Biochemist: The target is large ribosomal subunit protein bL9 from Haemophilus influenzae, with this sequence: MQVILLDKIVHLGQVGDQVNVKSGFARNFLIPQGKAVMATKANIEHFEARRAELEATAAANLAAAQARAAEVTALGSVTIASKAGDEGRLFGAITTRDVAEAVTAAGVKIAKSEVRLPNGPIRTLGDHDVRFQLHGEVFAALDVIVVAE

The starting minibinder reads: GYSEAEQRRRIRAEIAELRRVMGVINKVKAAIRAYAKAGKISPKLARELIRVLDRQLRRLERLVRKLERMLA

Folding the sequences together gives this model.
């Protein structure tokens, strides 16, 4: 009996695999527990359509993230003015939100959740290396230049 | 500061990377169109995904032109 797996099953296959199994195993275990469906023409076509849509969407999102990363890299730097004391220590820290707003104002839309501050909030004047995670495997960097207000 | 020669080399490297990413986007668009033609995804989904990718392409094209002007 041919079935399409809806879950990873050890020694049998991954989600979406079409496998041949004993009819009793399919009818009494896999299908009733929602772990597989019969590999009918209709079910194969339906599952492949859903898989194709997820793949197309994931590929587009990855490519769009790569474009945003390239734009961030091309900016090279953004400048943030902040109040500082005599020794260059900021009165208030610059956060991921402040960085995201500055980069967005510079023309590349970035959410605060995409900003990575390796040393925590920025508390001094000068140049700071800031990282961005725009996708699970897409990263960018630029300098945040903090100047006195 | 960087020397003028070093700055120009960095700008050329940025243009090359932008063009590489544009190439990736174009390959993804072609794959999306092929999926739609084969009936694997709906035409509506294909149009939406291509619209997003075309927006990014236009942004990268403008950025490449800006960087090329800096080299002129």
């Amino acid at each position: 009996m041919q079935v399409i797996l809806l879950d990873k099953i050890v020694h049998l296959g991954q989600v979406g695999d079409q496998v041949n199994v004993k009819s009793g195993f399919a009818r009494n275990f896999l299908i009733p527990q929602g772990k597989a469906v019969m590999a009918t023409k209709a079910n194969i076509e339906h599952f492949e359509a859903r898989r194709a849509e997820l793949e197309a969407t994931a590929a587009a999102n990855l490519a769009a993230a790569q474009a945003r990363a390239a734009e961030v890299t091309a900016l090279g730097s953004v400048t943030i003015a902040s109040k500082a004391g005599d020794e260059g220590r900021l009165f208030g820290a610059i956060t991921t939100r402040d960085v995201a707003e500055a980069v967005t104002a510079a023309g590349v839309k970035i959410a605060k959740s995409e900003v990575r501050l390796p040393n925590g909030p920025i508390r001094t004047l000068g140049d700071h290396d800031v990282r961005f995670q725009l996708h699970g495997e897409v990263f960018a960097a630029l300098d945040v230049i903090v100047v006195a207000e | 500061g960087y020397s003028e020669a070093e700055q120009r080399r960095r700008i050329r490297a940025e243009i090359a990377e932008l063009r590489r990413v544009m190439g990736v986007i174009n390959k993804v668009k072609a794959a999306i169109r092929a999926y739609a033609k084969a009936g694997k995804i709906s035409p509506k989904l294909a149009r939406e995904l291509i619209r997003v990718l075309d927006r990014q392409l236009r942004r990268l094209e403008r950025l490449v032109r800006k960087l090329e002007r800096m080299l002129a």

All the structures and outcomes here come from computation, and nothing is measured.

What happens with phenylalanine in place of both Leu18 and Leu63, and alanine in place of Arg59?

Structural biologist: The predicted effect is strongly negative. In the parent sequence, Leu18 on helix 1 rests against target Ala70, and Leu63 on helix 2 against target Glu71 and Ala74. Arg59 forms a salt bridge with that glutamate and hydrogen-bonds to the target's Gly107 backbone. This candidate has no reliable pose. Either crowding by the rings or the missing charge pair could be responsible.

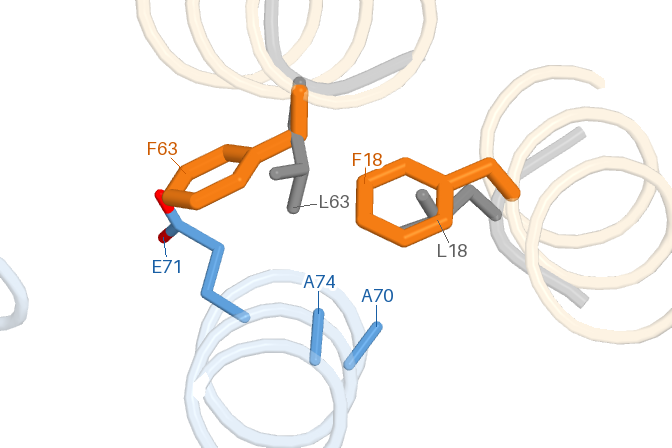
Phe18 and Phe63 laid onto the parent's pose near target Ala70, Glu71 and Ala74, with old side chains gray, new ones orange and target residues blue. These views use one predicted model apiece and draw its polar contacts as dashes; the text counts only contacts that most of the models share.

Biochemist: What about lysine in place of Glu14?

Structural biologist: That is expected to enhance affinity greatly. The glutamate, on helix 1, only grazes target Thr73 and Ala74, whereas lysine lies against Ala74 and hydrogen-bonds to its backbone. Its amine can donate to a carbonyl oxygen, which a carboxylate cannot, and that probably explains the gain. Lys14 joins the parent sequence.

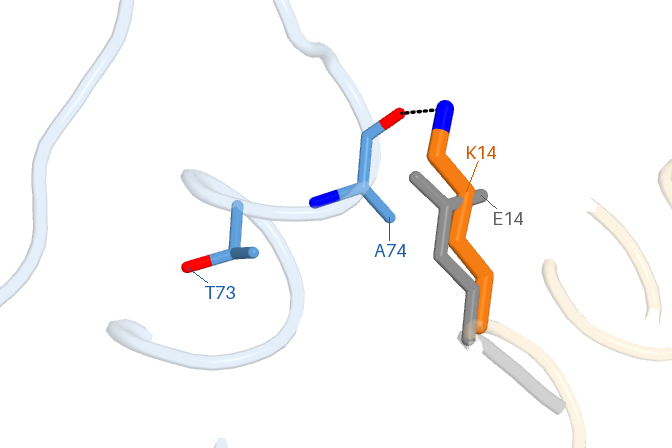
Lysine in place of Glu14, beside target Thr73 and Ala74.

Biochemist: And proline in place of Ile41, glycine in place of Leu45 and leucine in place of Val52?

Structural biologist: The computed effect is about neutral, so the parent stays. Ile41, in the binder's loop, normally covers target Ala52, Glu53 and Ala56. On helix 2, Leu45 meets target Glu53 and Val52 brushes target Ala64. Here the binder sits differently: Pro41 skims target Ala74, Leu52 skims target Gln66, and Gly45 has no lasting contact. That says little about what the original pose tolerates.

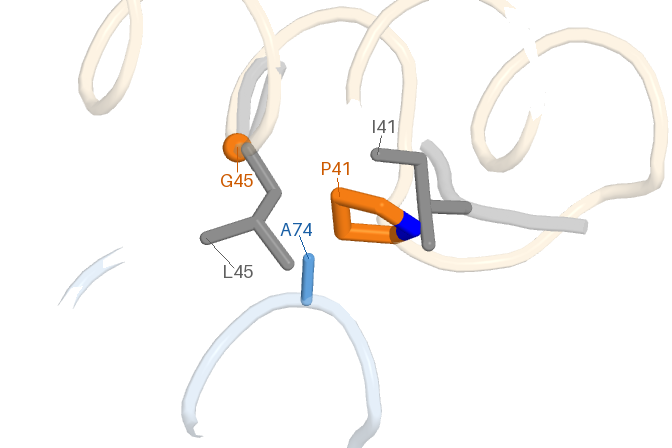
Pro41 and Gly45 with target Ala74, the old binder laid onto the new pose.

Biochemist: How does valine in place of Tyr35 fare?

Structural biologist: It is computed to be unfavorable. From helix 1, the tyrosine leans on target Ala52 and hydrogen-bonds to target Glu55. Valine is short, lacks a hydroxyl and keeps neither contact. Farther away, the binder's Arg59 also stops packing against target Glu71. Tyrosine's reach and polar tip both seem useful, and it stays.

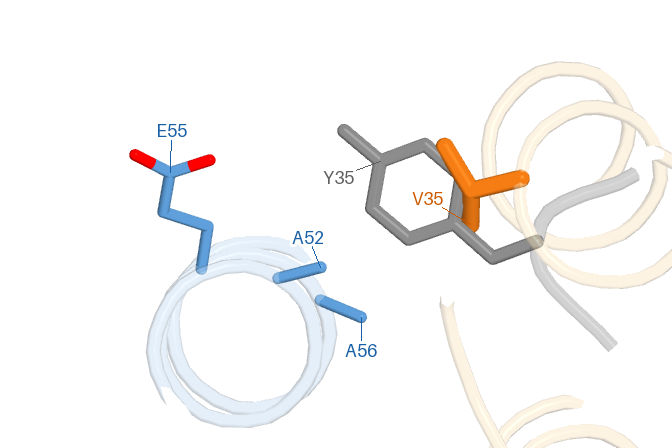
Valine in place of Tyr35, near target Ala52, Glu55 and Ala56.

Biochemist: Suppose we have tryptophan in place of both Val28 and Ile32, with lysine in place of Leu45.

Structural biologist: Predicted affinity falls sharply. On helix 1, Val28 sits against target Ala59, and Ile32 lightly touches target Ala56 and Ala60. The candidate shifts to another pose, with Trp28 on target Ala67, Trp32 on target Ala70 and Lys45 without a steady partner. The rings may be too big for the original fit, though the lysine could contribute too.

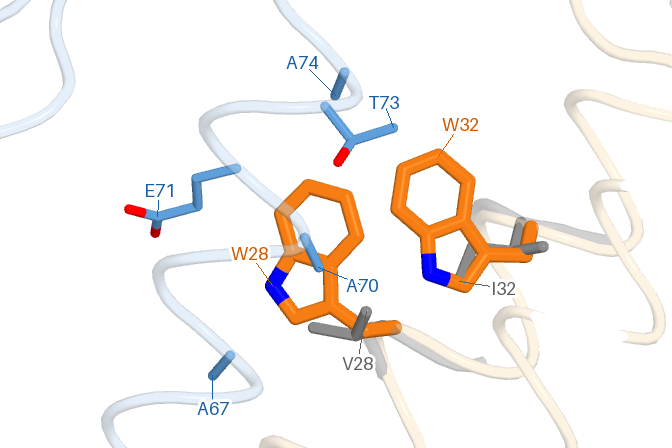
Trp28 and Trp32 near target Ala67, Ala70, Glu71, Thr73 and Ala74, the old binder laid onto the new pose.

Biochemist: What does lysine in place of Leu53 do?

Structural biologist: It is expected to reduce affinity severely. Leu53, on helix 2, presses against target Ala60, and with lysine there no convincing pose emerges. An alanine methyl group offers a charge nothing to pair with, so the likely cost is burying the amine.

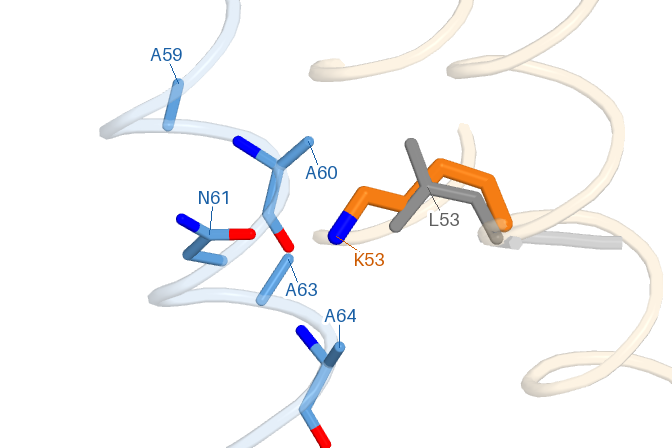
Lys53 laid onto the parent's pose, near target Ala59, Ala60, Asn61, Ala63 and Ala64.

Biochemist: Now take asparagine in place of Leu49, isoleucine in place of Leu53 and tyrosine in place of Arg59.

Structural biologist: Together they are computed to be highly unfavorable, and the binder's placement becomes uncertain. Leu49 on helix 2 ordinarily spans target Ala56, Thr57 and Ala60, a largely nonpolar patch that should suit an amide poorly. Isoleucine changes the shape facing target Ala60, and tyrosine cannot keep the salt bridge to target Glu71. No single mutation can be blamed.

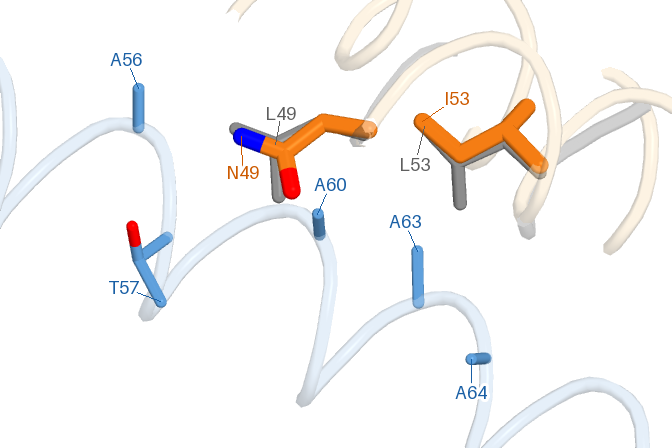
Asn49 and Ile53 laid onto the parent's pose, near target Ala56, Thr57, Ala60, Ala63 and Ala64.

Biochemist: How about leucine in place of Val28, lysine in place of Leu45 and tyrosine in place of Leu60?

Structural biologist: The predicted effect is heavily negative. The parent has Val28 on target Ala59, Leu45 on target Glu53, and Leu60, from helix 2, on target Ala67 and Glu71. The candidate yields no dependable pose. Larger side chains at 28 and 60 might hold the helices apart, but their effects can't be separated from the lysine's.

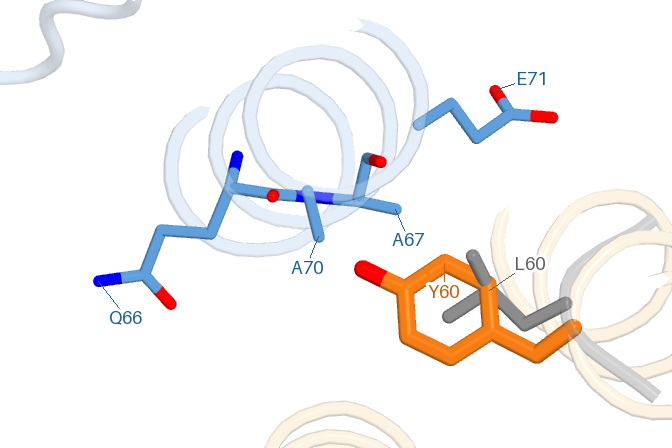
Tyr60 laid onto the parent's pose, near target Gln66, Ala67, Ala70 and Glu71.

Biochemist: And leucine in place of Glu17, valine in place of Ile25 and arginine in place of Lys40?

Structural biologist: This set is expected to enhance affinity. On helix 1, Glu17 has no stable contact, but leucine settles on target Ala70 and Thr73. Val25 fits against target Ala63, which isoleucine only brushes. In the loop, Arg40 turns a glancing contact with target Ala52 into real packing.

The binder's Leu18, Val21 and Val28 also pick up target Ala74, Ala70 and Ala63, respectively, suggesting that helix 1 sits more snugly. The credit belongs to the group, and all three mutations enter the parent sequence.

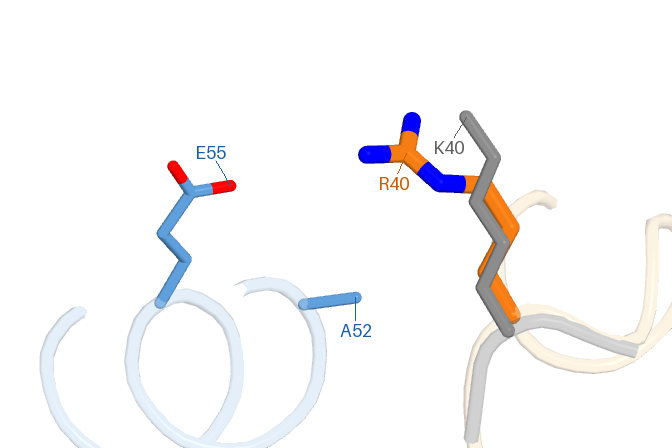
Arginine in place of Lys40, beside target Ala52 and Glu55.

Biochemist: Does serine in place of Gly1 matter?

Structural biologist: The predicted effect is negligible. Neither residue engages the target from the binder's N-terminus. The binder's Arg40 loses its packing on target Ala52, without evident cost, and the parent is kept.

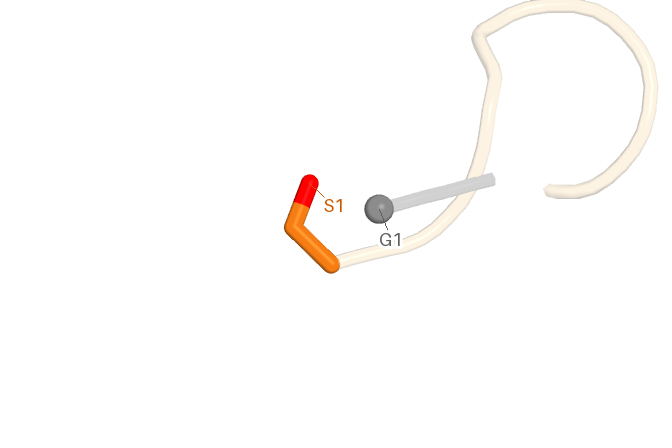
Serine in place of Gly1, with no target residue close enough to draw.

Biochemist: What comes of proline in place of Val24, leucine in place of Ile41 and histidine in place of Leu53?

Structural biologist: A steep loss of affinity is predicted, with no trustworthy pose. Val24 only grazes target Gln66, but proline could disrupt helix 1. Leucine reshapes the loop's contact with target Ala52, Glu53 and Ala56. Histidine brings a polar ring where Leu53 now covers target Ala60 and Ala64. Any of these could contribute.

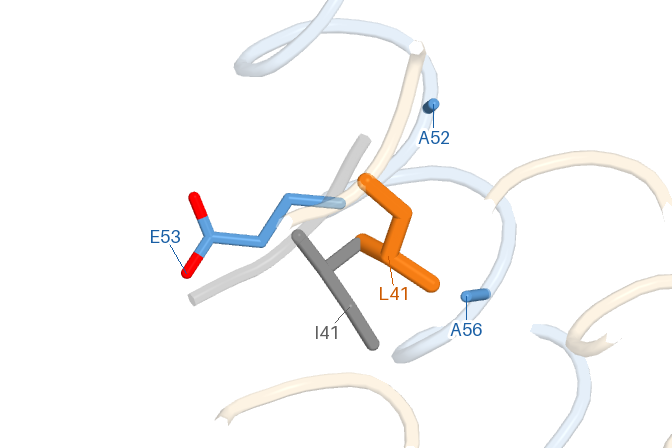
Leucine in place of Ile41, near target Ala52, Glu53 and Ala56.

Biochemist: Consider methionine in place of Ala31, valine in place of Ile41 and lysine in place of Arg47.

Structural biologist: Expected affinity is essentially unchanged. Met31 reaches from helix 1 to target Ala56, where alanine makes no steady contact. The shorter Val41 keeps target Ala52 and Glu53 but gives up Ala56, and the binder's Leu53 slips off target Ala64. Position 47, on helix 2, stays out of the interface. Gains and losses may cancel, and the parent stands.

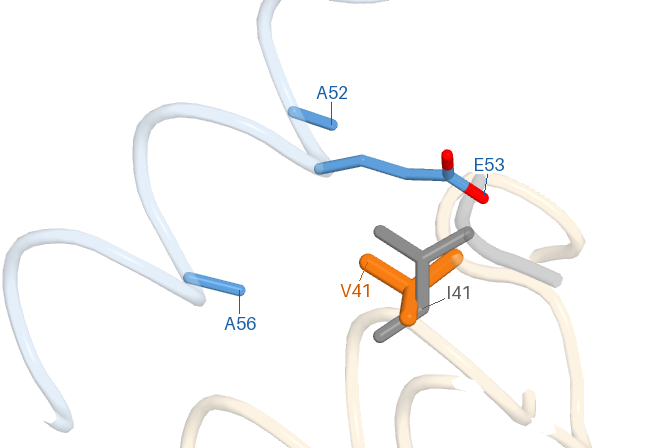
Valine in place of Ile41, near target Ala52, Glu53 and Ala56.

Biochemist: What about tryptophan in place of Leu18?

Structural biologist: That is computed to be very unfavorable. Leucine nestles against target Ala70 and Ala74, while the tryptophan candidate has no well-defined pose. The space probably can't take a large ring, which would also fit the earlier candidate containing Phe18.

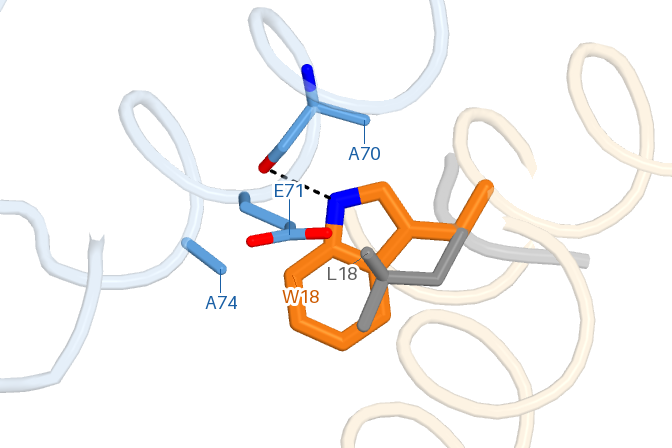
Tryptophan in place of Leu18, near target Ala70, Glu71 and Ala74.

Biochemist: And leucine in place of Ile41, asparagine in place of Leu45 and histidine in place of Leu53?

Structural biologist: The predicted effect is strongly negative, and the pose is unresolved. The mutations alter the packing along the target from Ala52 and Glu53 to Ala60 and Ala64, making positions 45 and 53 more polar. Every candidate that replaces Leu53 has fared badly, which makes histidine a suspect, but both histidine candidates also carry Leu41.

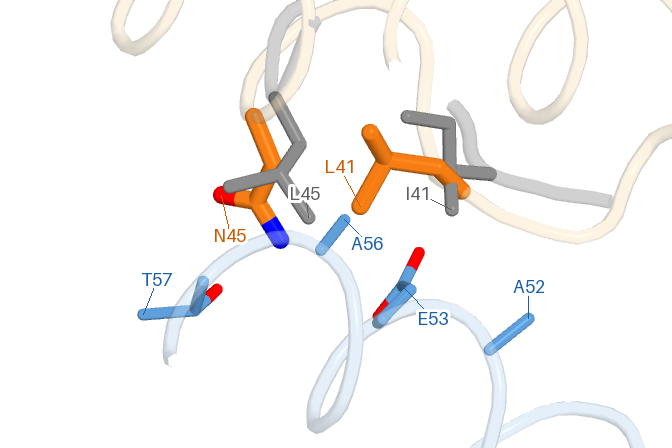
Leu41 and Asn45 laid onto the parent's pose, near target Ala52, Glu53, Ala56 and Thr57.

Biochemist: What does methionine in place of Ala31 do alone?

Structural biologist: It is computed to be roughly neutral. Methionine lies across target Ala56 and Ala59, with which alanine has no steady contact. Why that extra packing brings no benefit isn't clear from the contacts. The parent keeps Ala31.

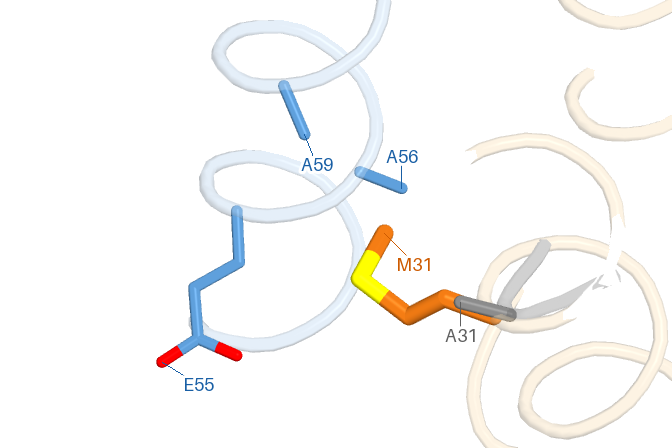
Methionine in place of Ala31, near target Glu55, Ala56 and Ala59.

Biochemist: How about glutamine in place of Arg19, valine in place of Ile32 and alanine in place of Arg62?

Structural biologist: Predicted affinity holds about level, and the parent remains. Positions 19 on helix 1 and 62 on helix 2 have no steady target contact before or after. Valine gives up Ile32's faint touch on target Ala56 and Ala60, and the binder's Leu53 loses target Ala64. Those contacts appear dispensable here.

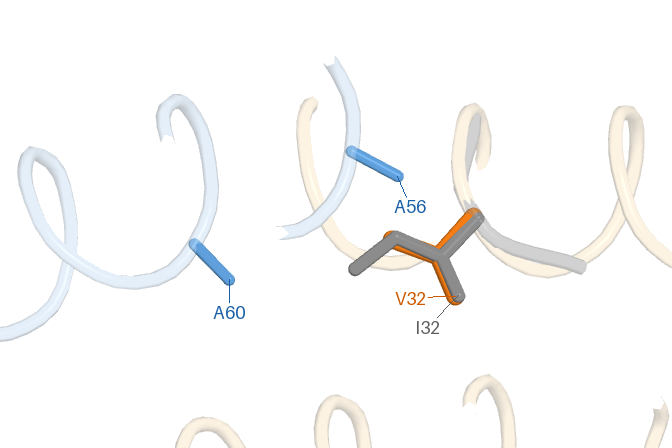
Valine in place of Ile32, near target Ala56 and Ala60.

Biochemist: And isoleucine in place of Val24?

Structural biologist: No appreciable effect is predicted. Both side chains just brush target Gln66 from helix 1, so the added carbon apparently finds little to cover. Val24 stays.

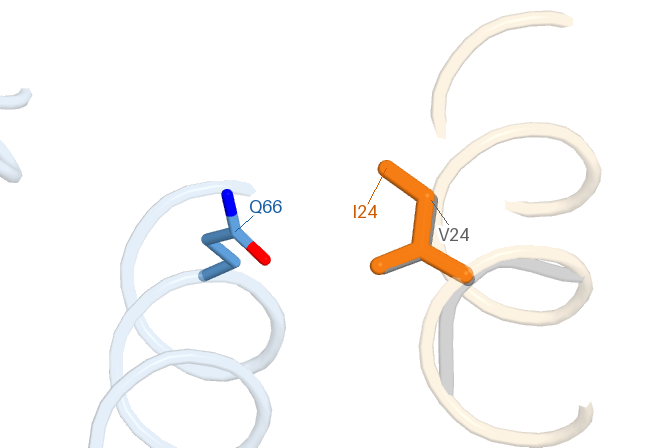
Isoleucine in place of Val24, beside target Gln66.

Biochemist: Which design comes out best overall?

Structural biologist: The one carrying Lys14, Leu17, Val25 and Arg40, which has a confidently modelled interface and is expected to bind far better than the starting design: GYSEAEQRRRIRAKIALLRRVMGVVNKVKAAIRAYAKAGRISPKLARELIRVLDRQLRRLERLVRKLERMLA

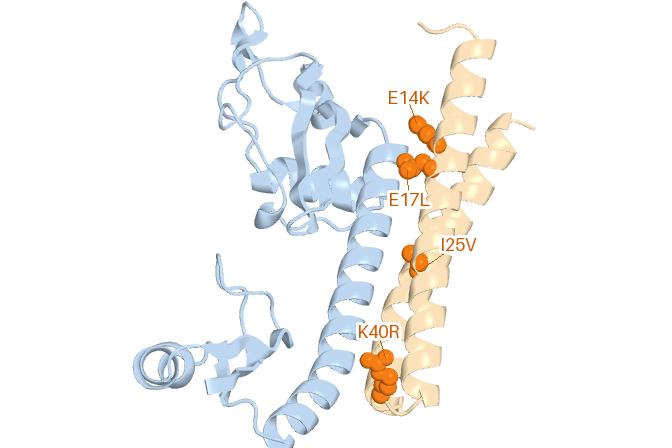
The final complex, with the target pale blue, the binder pale orange and side chains that differ from the start as orange spheres.

Biochemist: So what does this target want from a binder?

Structural biologist: The predictions favor small to medium aliphatic side chains along its alanine-rich helix. The binder supplies Leu17, Leu18, Val21, Val25 and Val28 from helix 1, Ile41 from the loop, and Leu45, Leu49, Leu53, Leu60 and Leu63 from helix 2, where Gln56 also packs.

Toward the ends of that strip, they favor long side chains with polar tips: Lys14 for the target's Ala74 backbone and Tyr35 for target Glu55, each supported by a single mutation. Arg59 pairs with target Glu71 and the Gly107 backbone, though it is never changed alone.

The clearest things to avoid are a bulky ring at binder position 18, a positive charge at 53 and shortening Tyr35. Candidates with new aromatics elsewhere in the strip, or a helical proline, also fare poorly, but only as combinations. Modest changes at peripheral positions, and extra packing at 31, leave predicted affinity much the same.